# Reading a minibinder's interface with gluconokinase

The surface covered by this binder is formed mainly by two helices of gluconokinase from Erythrobacteraceae, one near the start of the chain and one much later. It combines small alanines, a tyrosine and leucines with a few charged side chains. The binder is a 72-residue protein with three helices. All structures and binding outcomes here come from a prediction model, and none has been measured in an assay.

Target sequence: MGPSGCGKSTLARALAAYGGWPMLEGDDHHPPRNKAKLARGVPLTEQDRVPFLDSIGRSIRASARPVVVSCSALRRAHREQLRRYARDILFAWVDVPADELDRRIRRRSDHFMPPSLLGDQLETLEPPARPERFVRIDGRLSTADQLRVVLSHLESCPRRRGRAAGRSVSWNCRQQPVIR

Starting binder: NLAYEIVQFLAEKLRERGIDADKYYPKDEDGNLIPGYLKEDLSDEDMEEIERKRREIVRDPRFFEELDEYLR

In silico complex, binder last:
């Protein structure tokens, strides 16, 4: 999870490639009405987000295997709505300072994002906190190092099945949520 | 493509450990392993085996150092 430009889709693709897990691009779940509002530069309301988050949640629930999702999920309420569909969601918070996000967005001359939309996302951002299930990832790290941080966190998850020789902790987290 | 590079690198590390990556990963028409998918006909035992082997590989800190160099 995280604001536009934080690198969540890049990390999501890396995780999906490592795990052999399908990836969902969260923005593809917007209904046509939302896409039209975004194309006009009109911010989405919380009501506009409900069907979008439900569409993502249904896709997570329908998957028999772990799935990696690229989604902003900036507010706690957004993350709680997704959790209604799967109890074991891990939110990977890709944390980038606001000034670095601004520099990254300006460097993407082919994908202009108005400064007001970044400001709105930063004001909306409620960083994950306990008791939420999350891992903070420094979004300034290389892709390999970001992947290392996520996979190290997953390794520390208690194995629900016993260890074969009593020594391995294996991760079998069903969800790999990734935030915009 | 970053995802393609990652899955090829992981497959090479699996092969170094005696694991036939072609058993687990589908290929595209050019013979490259497809990222984000495992073969659909894998048994639960095969799924557990590949998960275990990947965890062994990533426990070696050299894996991420070498991956970072490979992606450069």
């Amino acid at each position: 999870m995280g604001p536009s430009g934080c690198g969540k889709s890049t990390l999501a693709r890396a995780l999906a490639a490592y795990g052999g897990w399908p990836m969902l691009e969260g923005d593809d779940h917007h209904p046509p009405r939302n896409k039209a509002k975004l194309a006009r530069g009109v911010p989405l309301t919380e009501q506009d987000r409900v069907p979008f988050l439900d569409s993502i949640g249904r896709s997570i629930r329908a998957s028999a295997r772990p799935v990696v999702v690229s989604c902003s999920a900036l507010r706690r309420a957004h993350r709680e709505q997704l959790r209604r569909y799967a109890r074991d969601i891990l939110f990977a918070w890709v944390d980038v300072p606001a000034d670095e996000l601004d520099r990254r967005i300006r460097r993407r001359s082919d994908h202009f994002m108005p400064p007001s939309l970044l400001g709105d996302q930063l004001e909306t951002l409620e960083p994950p906190a306990r008791p939420e299930r999350f891992v903070r990832i420094d979004g300034r790290l290389s892709t390999a190092d970001q992947l290392r941080v996520v996979l190290s966190h997953l390794e520390s998850c208690p194995r629900r099945r016993g260890r074969a020789a009593g020594r391995s902790v294996s991760w079998n987290c069903r969800q790999q949520p990734v935030i915009r | 493509n970053l995802a393609y590079e990652i899955v090829q690198f992981l497959a090479e590390k699996l092969r170094e450990r005696g694991i036939d990556a072609d058993k687990y990963y589908p290929k595209d028409e050019d013979g490259n392993l497809i990222p984000g998918y495992l073969k659909e006909d894998l048994s639960d035992e095969d799924m557990e085996e590949i998960e275990r082997k990947r965890r062994e590989i990533v426990r070696d800190p050299r894996f991420f150092e070498e991956l970072d160099e490979y992606l450069r």

At the outset, the binder's first helix lays I6 against the target's A14 and A17, and L10 against Y18. In the following loop, P35 meets the target's A17 and L38 meets G20. From the second helix, R54 and V58 flank the target's Y18, while R59 forms a salt bridge with E155. The third helix sets F64 against the target's L147, R148 and L151, and L67 and D68 against A144, with D68 also hydrogen bonding to S142.

Each mutant is built from, and compared with, the working design, meaning the best one so far. Mutations always refer to the binder.

## R54K

What happens when R54K exchanges one positive side chain for another in the second helix? Predicted binding is essentially unchanged. Arginine hydrogen bonds to the backbone of the target's Y18 and G19 and rests against both residues. Lysine keeps those bonds and the Y18 packing, giving up only the packing with G19.

These target residues end a helix, where exposed carbonyl oxygens welcome a positively charged donor, and either side chain can apparently serve. The working design keeps R54.

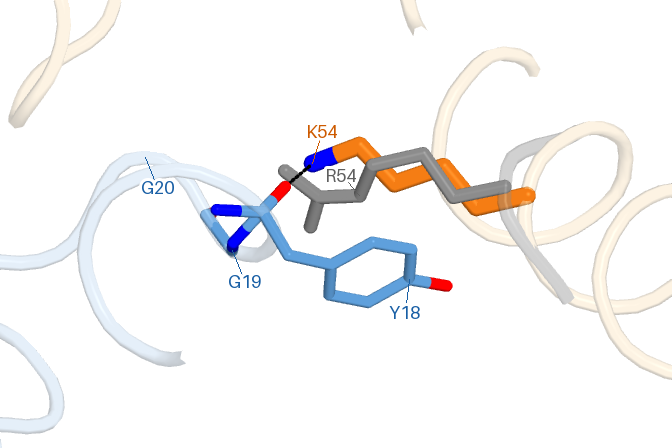
R54K beside the target's Y18, G19 and G20, with the old side chain in gray, the new one in orange and target residues in blue. Throughout, dashed lines are the polar contacts of just the one model drawn; some don't hold up in repeat predictions, and the text doesn't count them.

## L10F/E40N/E51Q/R55V

How does the binder respond to L10F/E40N/E51Q/R55V, which enlarges one side chain and removes three charges? Predicted affinity is far lower. F10 still lies against the target's Y18, and N40 grazes R65 as the glutamate did. Q51 picks up a faint contact with S168, while V55 brushes Y18 but no longer reaches E155 or W171.

The binder's unmutated R54 also loses its hydrogen bond to the Y18 backbone. Crowding around that tyrosine is one possible cause, but no single mutation can be blamed. The set is discarded.

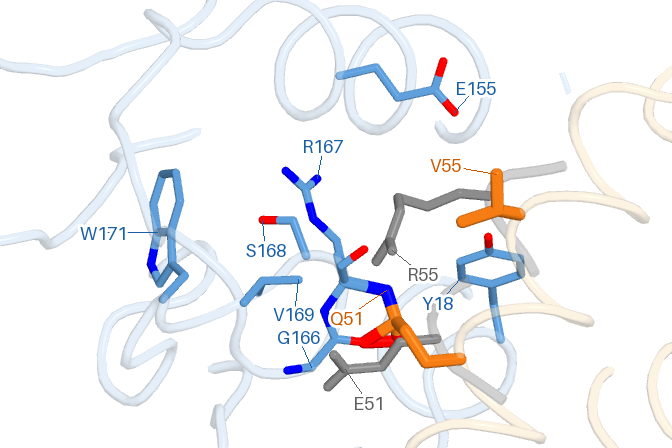
R55V and E51Q with nearby target residues, including Y18, E155, S168 and W171.

## L2M

Does L2M, at the beginning of the first helix, make a difference? It does: predicted binding is stronger. Leucine only skims the target's T10 and T143, whereas methionine settles against T143. Its longer, unbranched side chain probably reaches a surface that leucine cannot comfortably cover. M2 joins the working design.

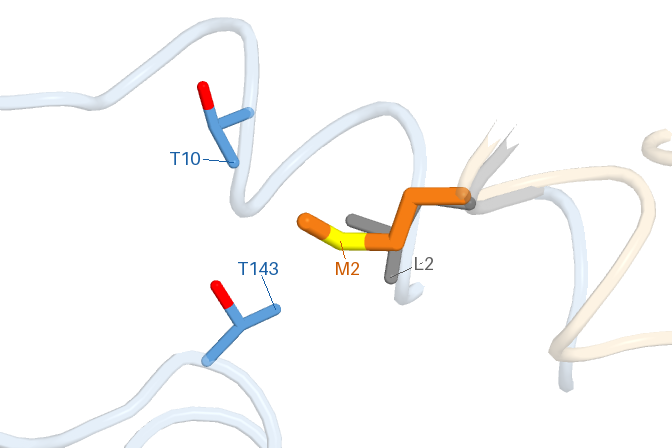
L2M near the target's T10 and T143.

## L67Y

What comes of placing an aromatic ring in the third helix with L67Y? The mutant is far inferior by the score. Leucine sat against the target's A144, but with tyrosine the model finds no reliable binding arrangement. An alanine lets a partner helix come close, so a larger side chain with a polar tip may not fit. L67 stays.

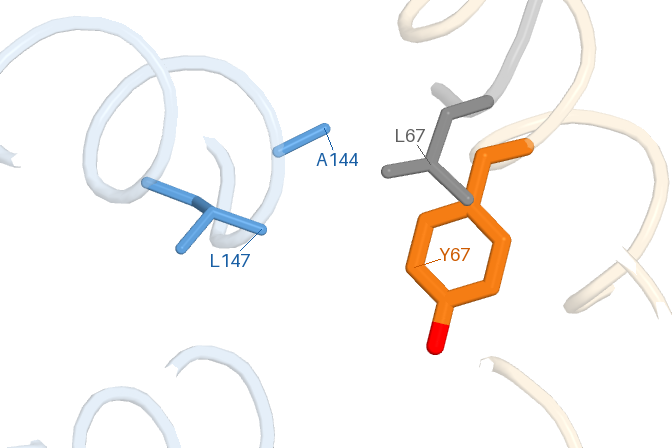
L67Y beside the target's A144 and L147.

## E40D

Is the binder sensitive to E40D, which shortens an acidic loop residue? Predicted affinity hardly moves. Glutamate had only a glancing contact with the target's R65, and aspartate has no consistent contact at all. That encounter seems to contribute little, despite the opposite charges. The working design retains E40.

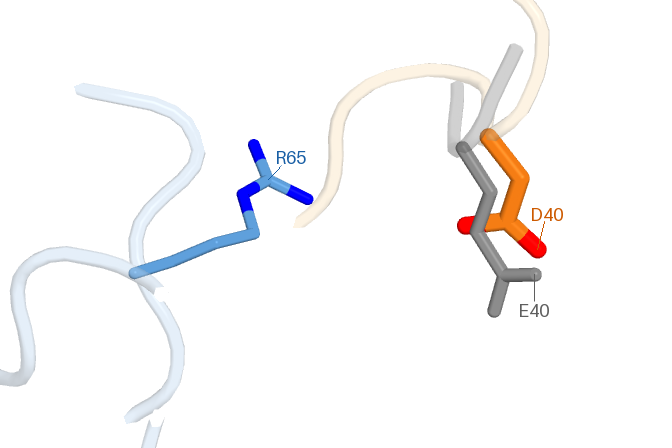
E40D and the target's R65.

## L10A/F64Y

Where does L10A/F64Y lead, with one side chain trimmed and another given a hydroxyl? Predicted binding is weaker. A10 still touches the target's Y18, but Y64 keeps only R148, losing the phenylalanine's contacts with L147 and L151. The binder's R54 also loses its bond to the Y18 backbone.

New contacts from I6 to Y18, V58 to L151 and R59 to E155 do not compensate. A hydroxyl may be unwelcome between the target's leucines, although the smaller residue at position 10 could share responsibility. Neither mutation is kept.

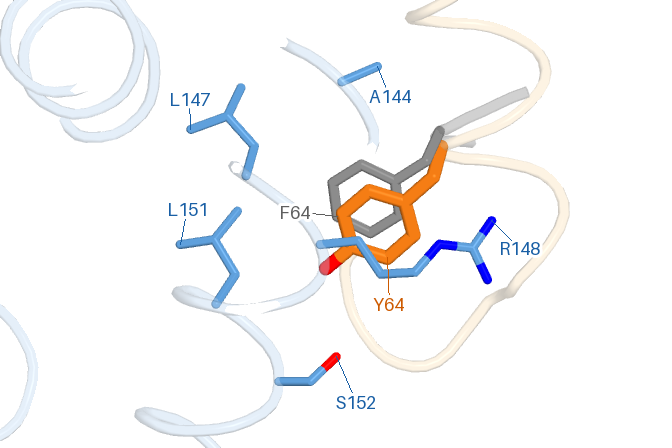
F64Y among the target's A144, L147, R148, L151 and S152.

## A3P/Y37E/L38I/R54K

How does A3P/Y37E/L38I/R54K fare, with changes in the first helix, the loop and the second helix? Predicted affinity is higher. P3 rests against the target's R13, which alanine only brushed, and proline is generally well tolerated in a helix's first turn. The loop's hold is light: E37 grazes G20, and I38 touches G20 more loosely than leucine did. K54 hydrogen bonds to the Y18 backbone but not to G19.

Elsewhere, the binder's M2 trades T143 for A14, I6 gains Y18, and M47 leaves R65. Better seating of the first helix may explain the gain. R54K was neutral alone, and the other mutations are not tested separately. All four enter the working design.

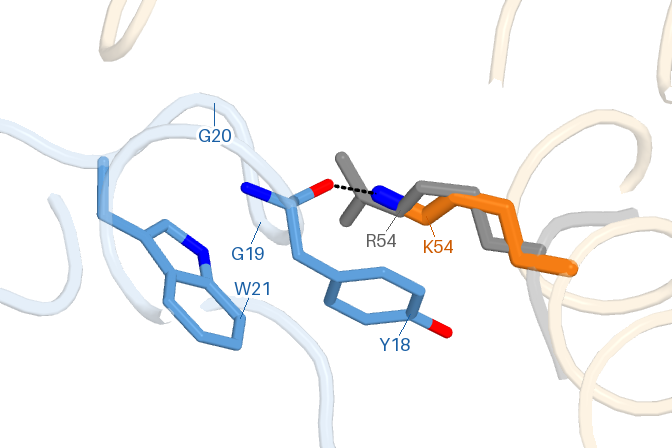
R54K with the target's Y18, G19, G20 and W21.

## E49R/V58A

What follows from E49R/V58A, a charge reversal and a smaller side chain in the second helix? This mutant is superior by the score. Position 49 has no lasting target contact before or after. Valine pressed against the target's Y18 and L151, while alanine only just reaches them, and the binder's F63 now meets Y18.

Removing bulk may let that phenylalanine approach the tyrosine, though an indirect effect of the charge reversal cannot be excluded. Both mutations are carried forward.

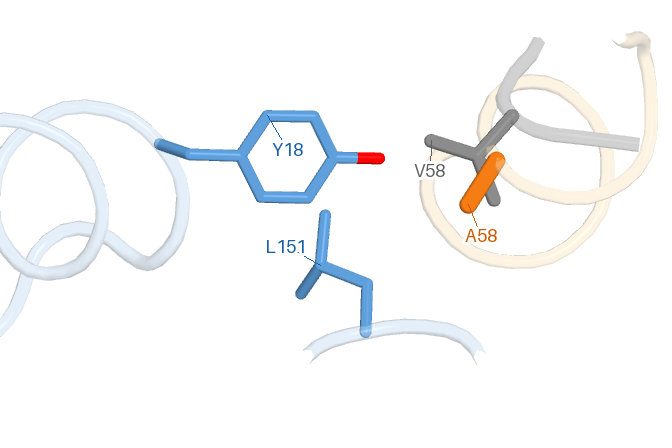
V58A near the target's Y18 and L151.

## A58W

What if A58W puts the largest side chain at that same position? Predicted binding becomes much weaker. Tryptophan lies against the target's L151, S152 and E155, replacing alanine's light touches on Y18 and L151.

The added contacts do not explain the loss by themselves. The ring may act as a wedge where the two proteins need to sit close, which would fit the result with alanine. A58 remains.

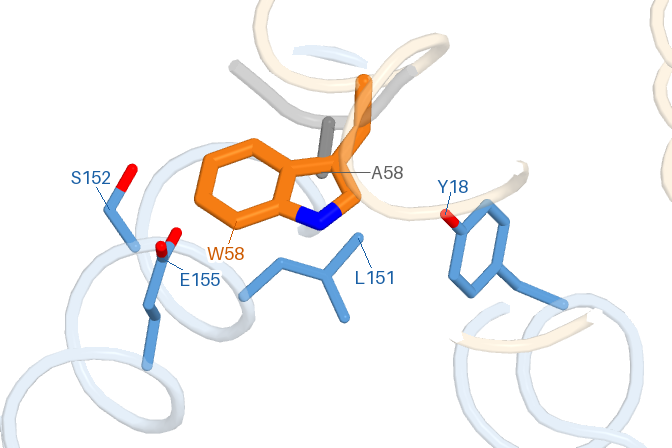
A58W with the target's Y18, L151, S152 and E155.

## L67R

How is a long, charged side chain received in the third helix with L67R? Predicted affinity is much lower. In place of leucine's contact with the target's A144, there is no dependable model of the complex. Burying a charge against a methyl group would be costly, and together with L67Y this suggests a need for a compact, nonpolar residue. The working design keeps leucine.

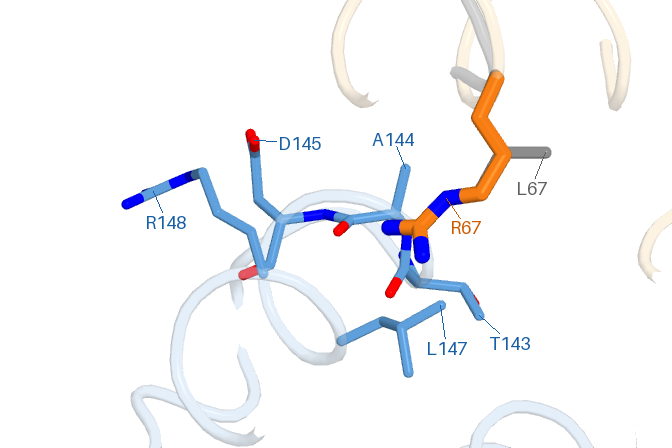
L67R, laid onto the earlier design's pose, near the target's T143, A144, D145, L147 and R148.

## P3L/D44L

What do two new leucines, P3L/D44L, do for the binder? The pair is markedly inferior by the score. L3 keeps the target's R13 and adds A17, while position 44 stays clear of the target. However, the binder's M2 loses both T10 and A14, and D68 comes near the target's similarly charged D145.

Replacing proline may reseat the first helix. Removing an aspartate near the start of the second helix could also destabilize the binder. Both mutations are dropped.

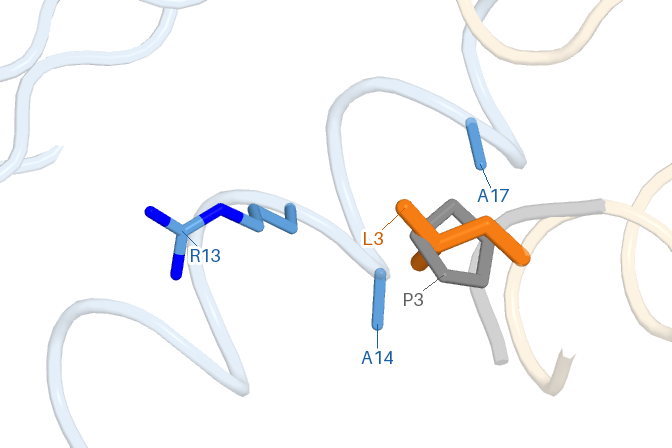
P3L beside the target's R13, A14 and A17.

## P35F/K54L

Which way does P35F/K54L move the prediction, with larger or greasier residues in the loop and second helix? Predicted binding is far weaker. F35 spreads from the proline's contact with the target's A17 onto R13, A16 and M23. L54 keeps a hydrogen bond to Y18 through its own backbone, but cannot make the side-chain bonds that lysine has formed with the backbone of Y18 and G19.

The whole binder shifts. Its V7 meets A17, and G36 and I38 form backbone bonds with W21 and G20, but M2 leaves A14, and both I6 and F63 leave Y18. The new contacts seem a poor exchange for those lost, whichever mutation drives the movement. The working design is unchanged.

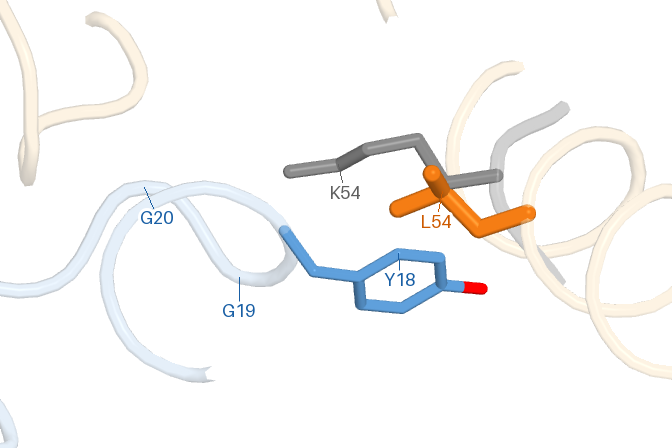
K54L beside the target's Y18, G19 and G20.

## I38M/R55L/F63L/L67H

What is the effect of I38M/R55L/F63L/L67H, spanning the loop and two helices? Predicted affinity drops steeply, and the model cannot place the binder with confidence. Previously, I38 and R55 made only marginal contacts, while F63 lay against the target's Y18 and L67 against A144.

A polar histidine at position 67 fits the pattern of tyrosine and arginine there, but losing the F63 ring may matter too. None of the four is adopted.

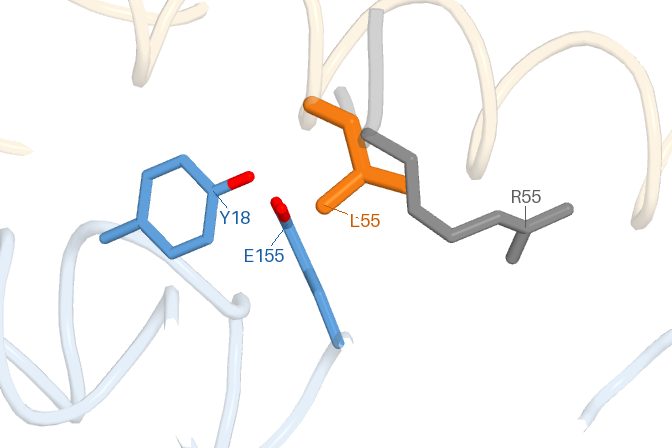
R55L with the target's Y18 and E155.

## L10H/E37M/E48V/F63A

How does L10H/E37M/E48V/F63A compare, replacing two hydrophobic residues and two glutamates? It is greatly inferior by the score, and no convincing complex emerges. E37 had only grazed the target's G20, and E48 had no stable contact, but L10 and F63 both bordered Y18.

Making one neighbor polar and shrinking the other plausibly dismantles the tyrosine's nonpolar surroundings, though the effects cannot be separated. The set is left behind.

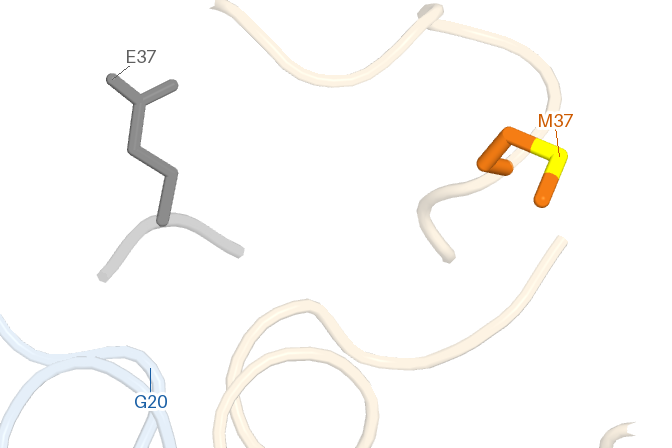
E37M, laid onto the earlier design's pose, near the target's G20.

## P35F/I38M/K54E/F63E

And what of P35F/I38M/K54E/F63E, which pairs two loop changes with two new acids? Predicted binding is again much weaker, with the binder's placement unresolved. Beforehand, P35 met the target's A17, I38 skimmed G20 and R65, and K54 and F63 both engaged Y18.

Glutamate at position 54 would face backbone oxygens to which it cannot normally donate a hydrogen bond, and at 63 it would put a charge where a ring sat. These are likely liabilities, although the loop changes may contribute. The mutant is not kept.

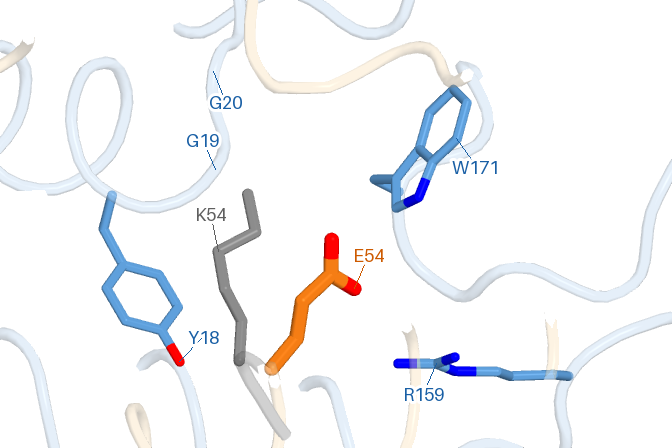
K54E with the target's Y18, G19, G20, R159 and W171.

## What this target wants from a binder

The best design overall is the working design reached with E49R/V58A. It carries L2M/A3P/Y37E/L38I/E49R/R54K/V58A, and its predicted binding is far stronger than the starting binder's, with a confidently modelled interface.

Final binder: NMPYEIVQFLAEKLRERGIDADKYYPKDEDGNLIPGEIKEDLSDEDMERIERKKREIARDPRFFEELDEYLR

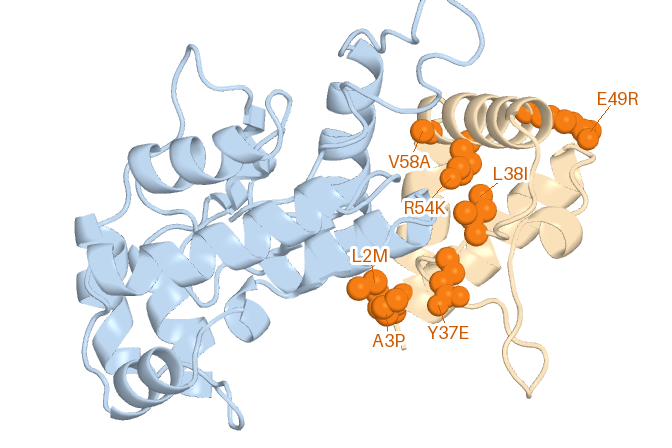
The whole final complex, with the target in pale blue, the binder in pale orange and side chains that differ from the start as orange spheres.

The predictions favor a binder that surrounds the target's Y18 with nonpolar side chains, here I6, L10 and F63. They also favor a positive donor at position 54, lysine or arginine, for the backbone of Y18 and G19. Along the same target helix, the binder's M2 covers T10 and A14, P3 meets R13, and P35 rests on A17.

On the later target helix, the preferred arrangement sets the binder's F64 against L147, R148 and L151, and the compact L67 against A144. The binder's R59 and D68 provide polar links to E155 and S142, though neither was varied.

The clearest things to avoid, judging by single mutations, are a bulky or charged residue at position 67 and a large ring at 58, where the best design has alanine. Combined mutations also caution against disturbing the neighbors of the target's Y18 or removing the donor at 54. On this surface, the predictions favor a close fit over simply adding contacts.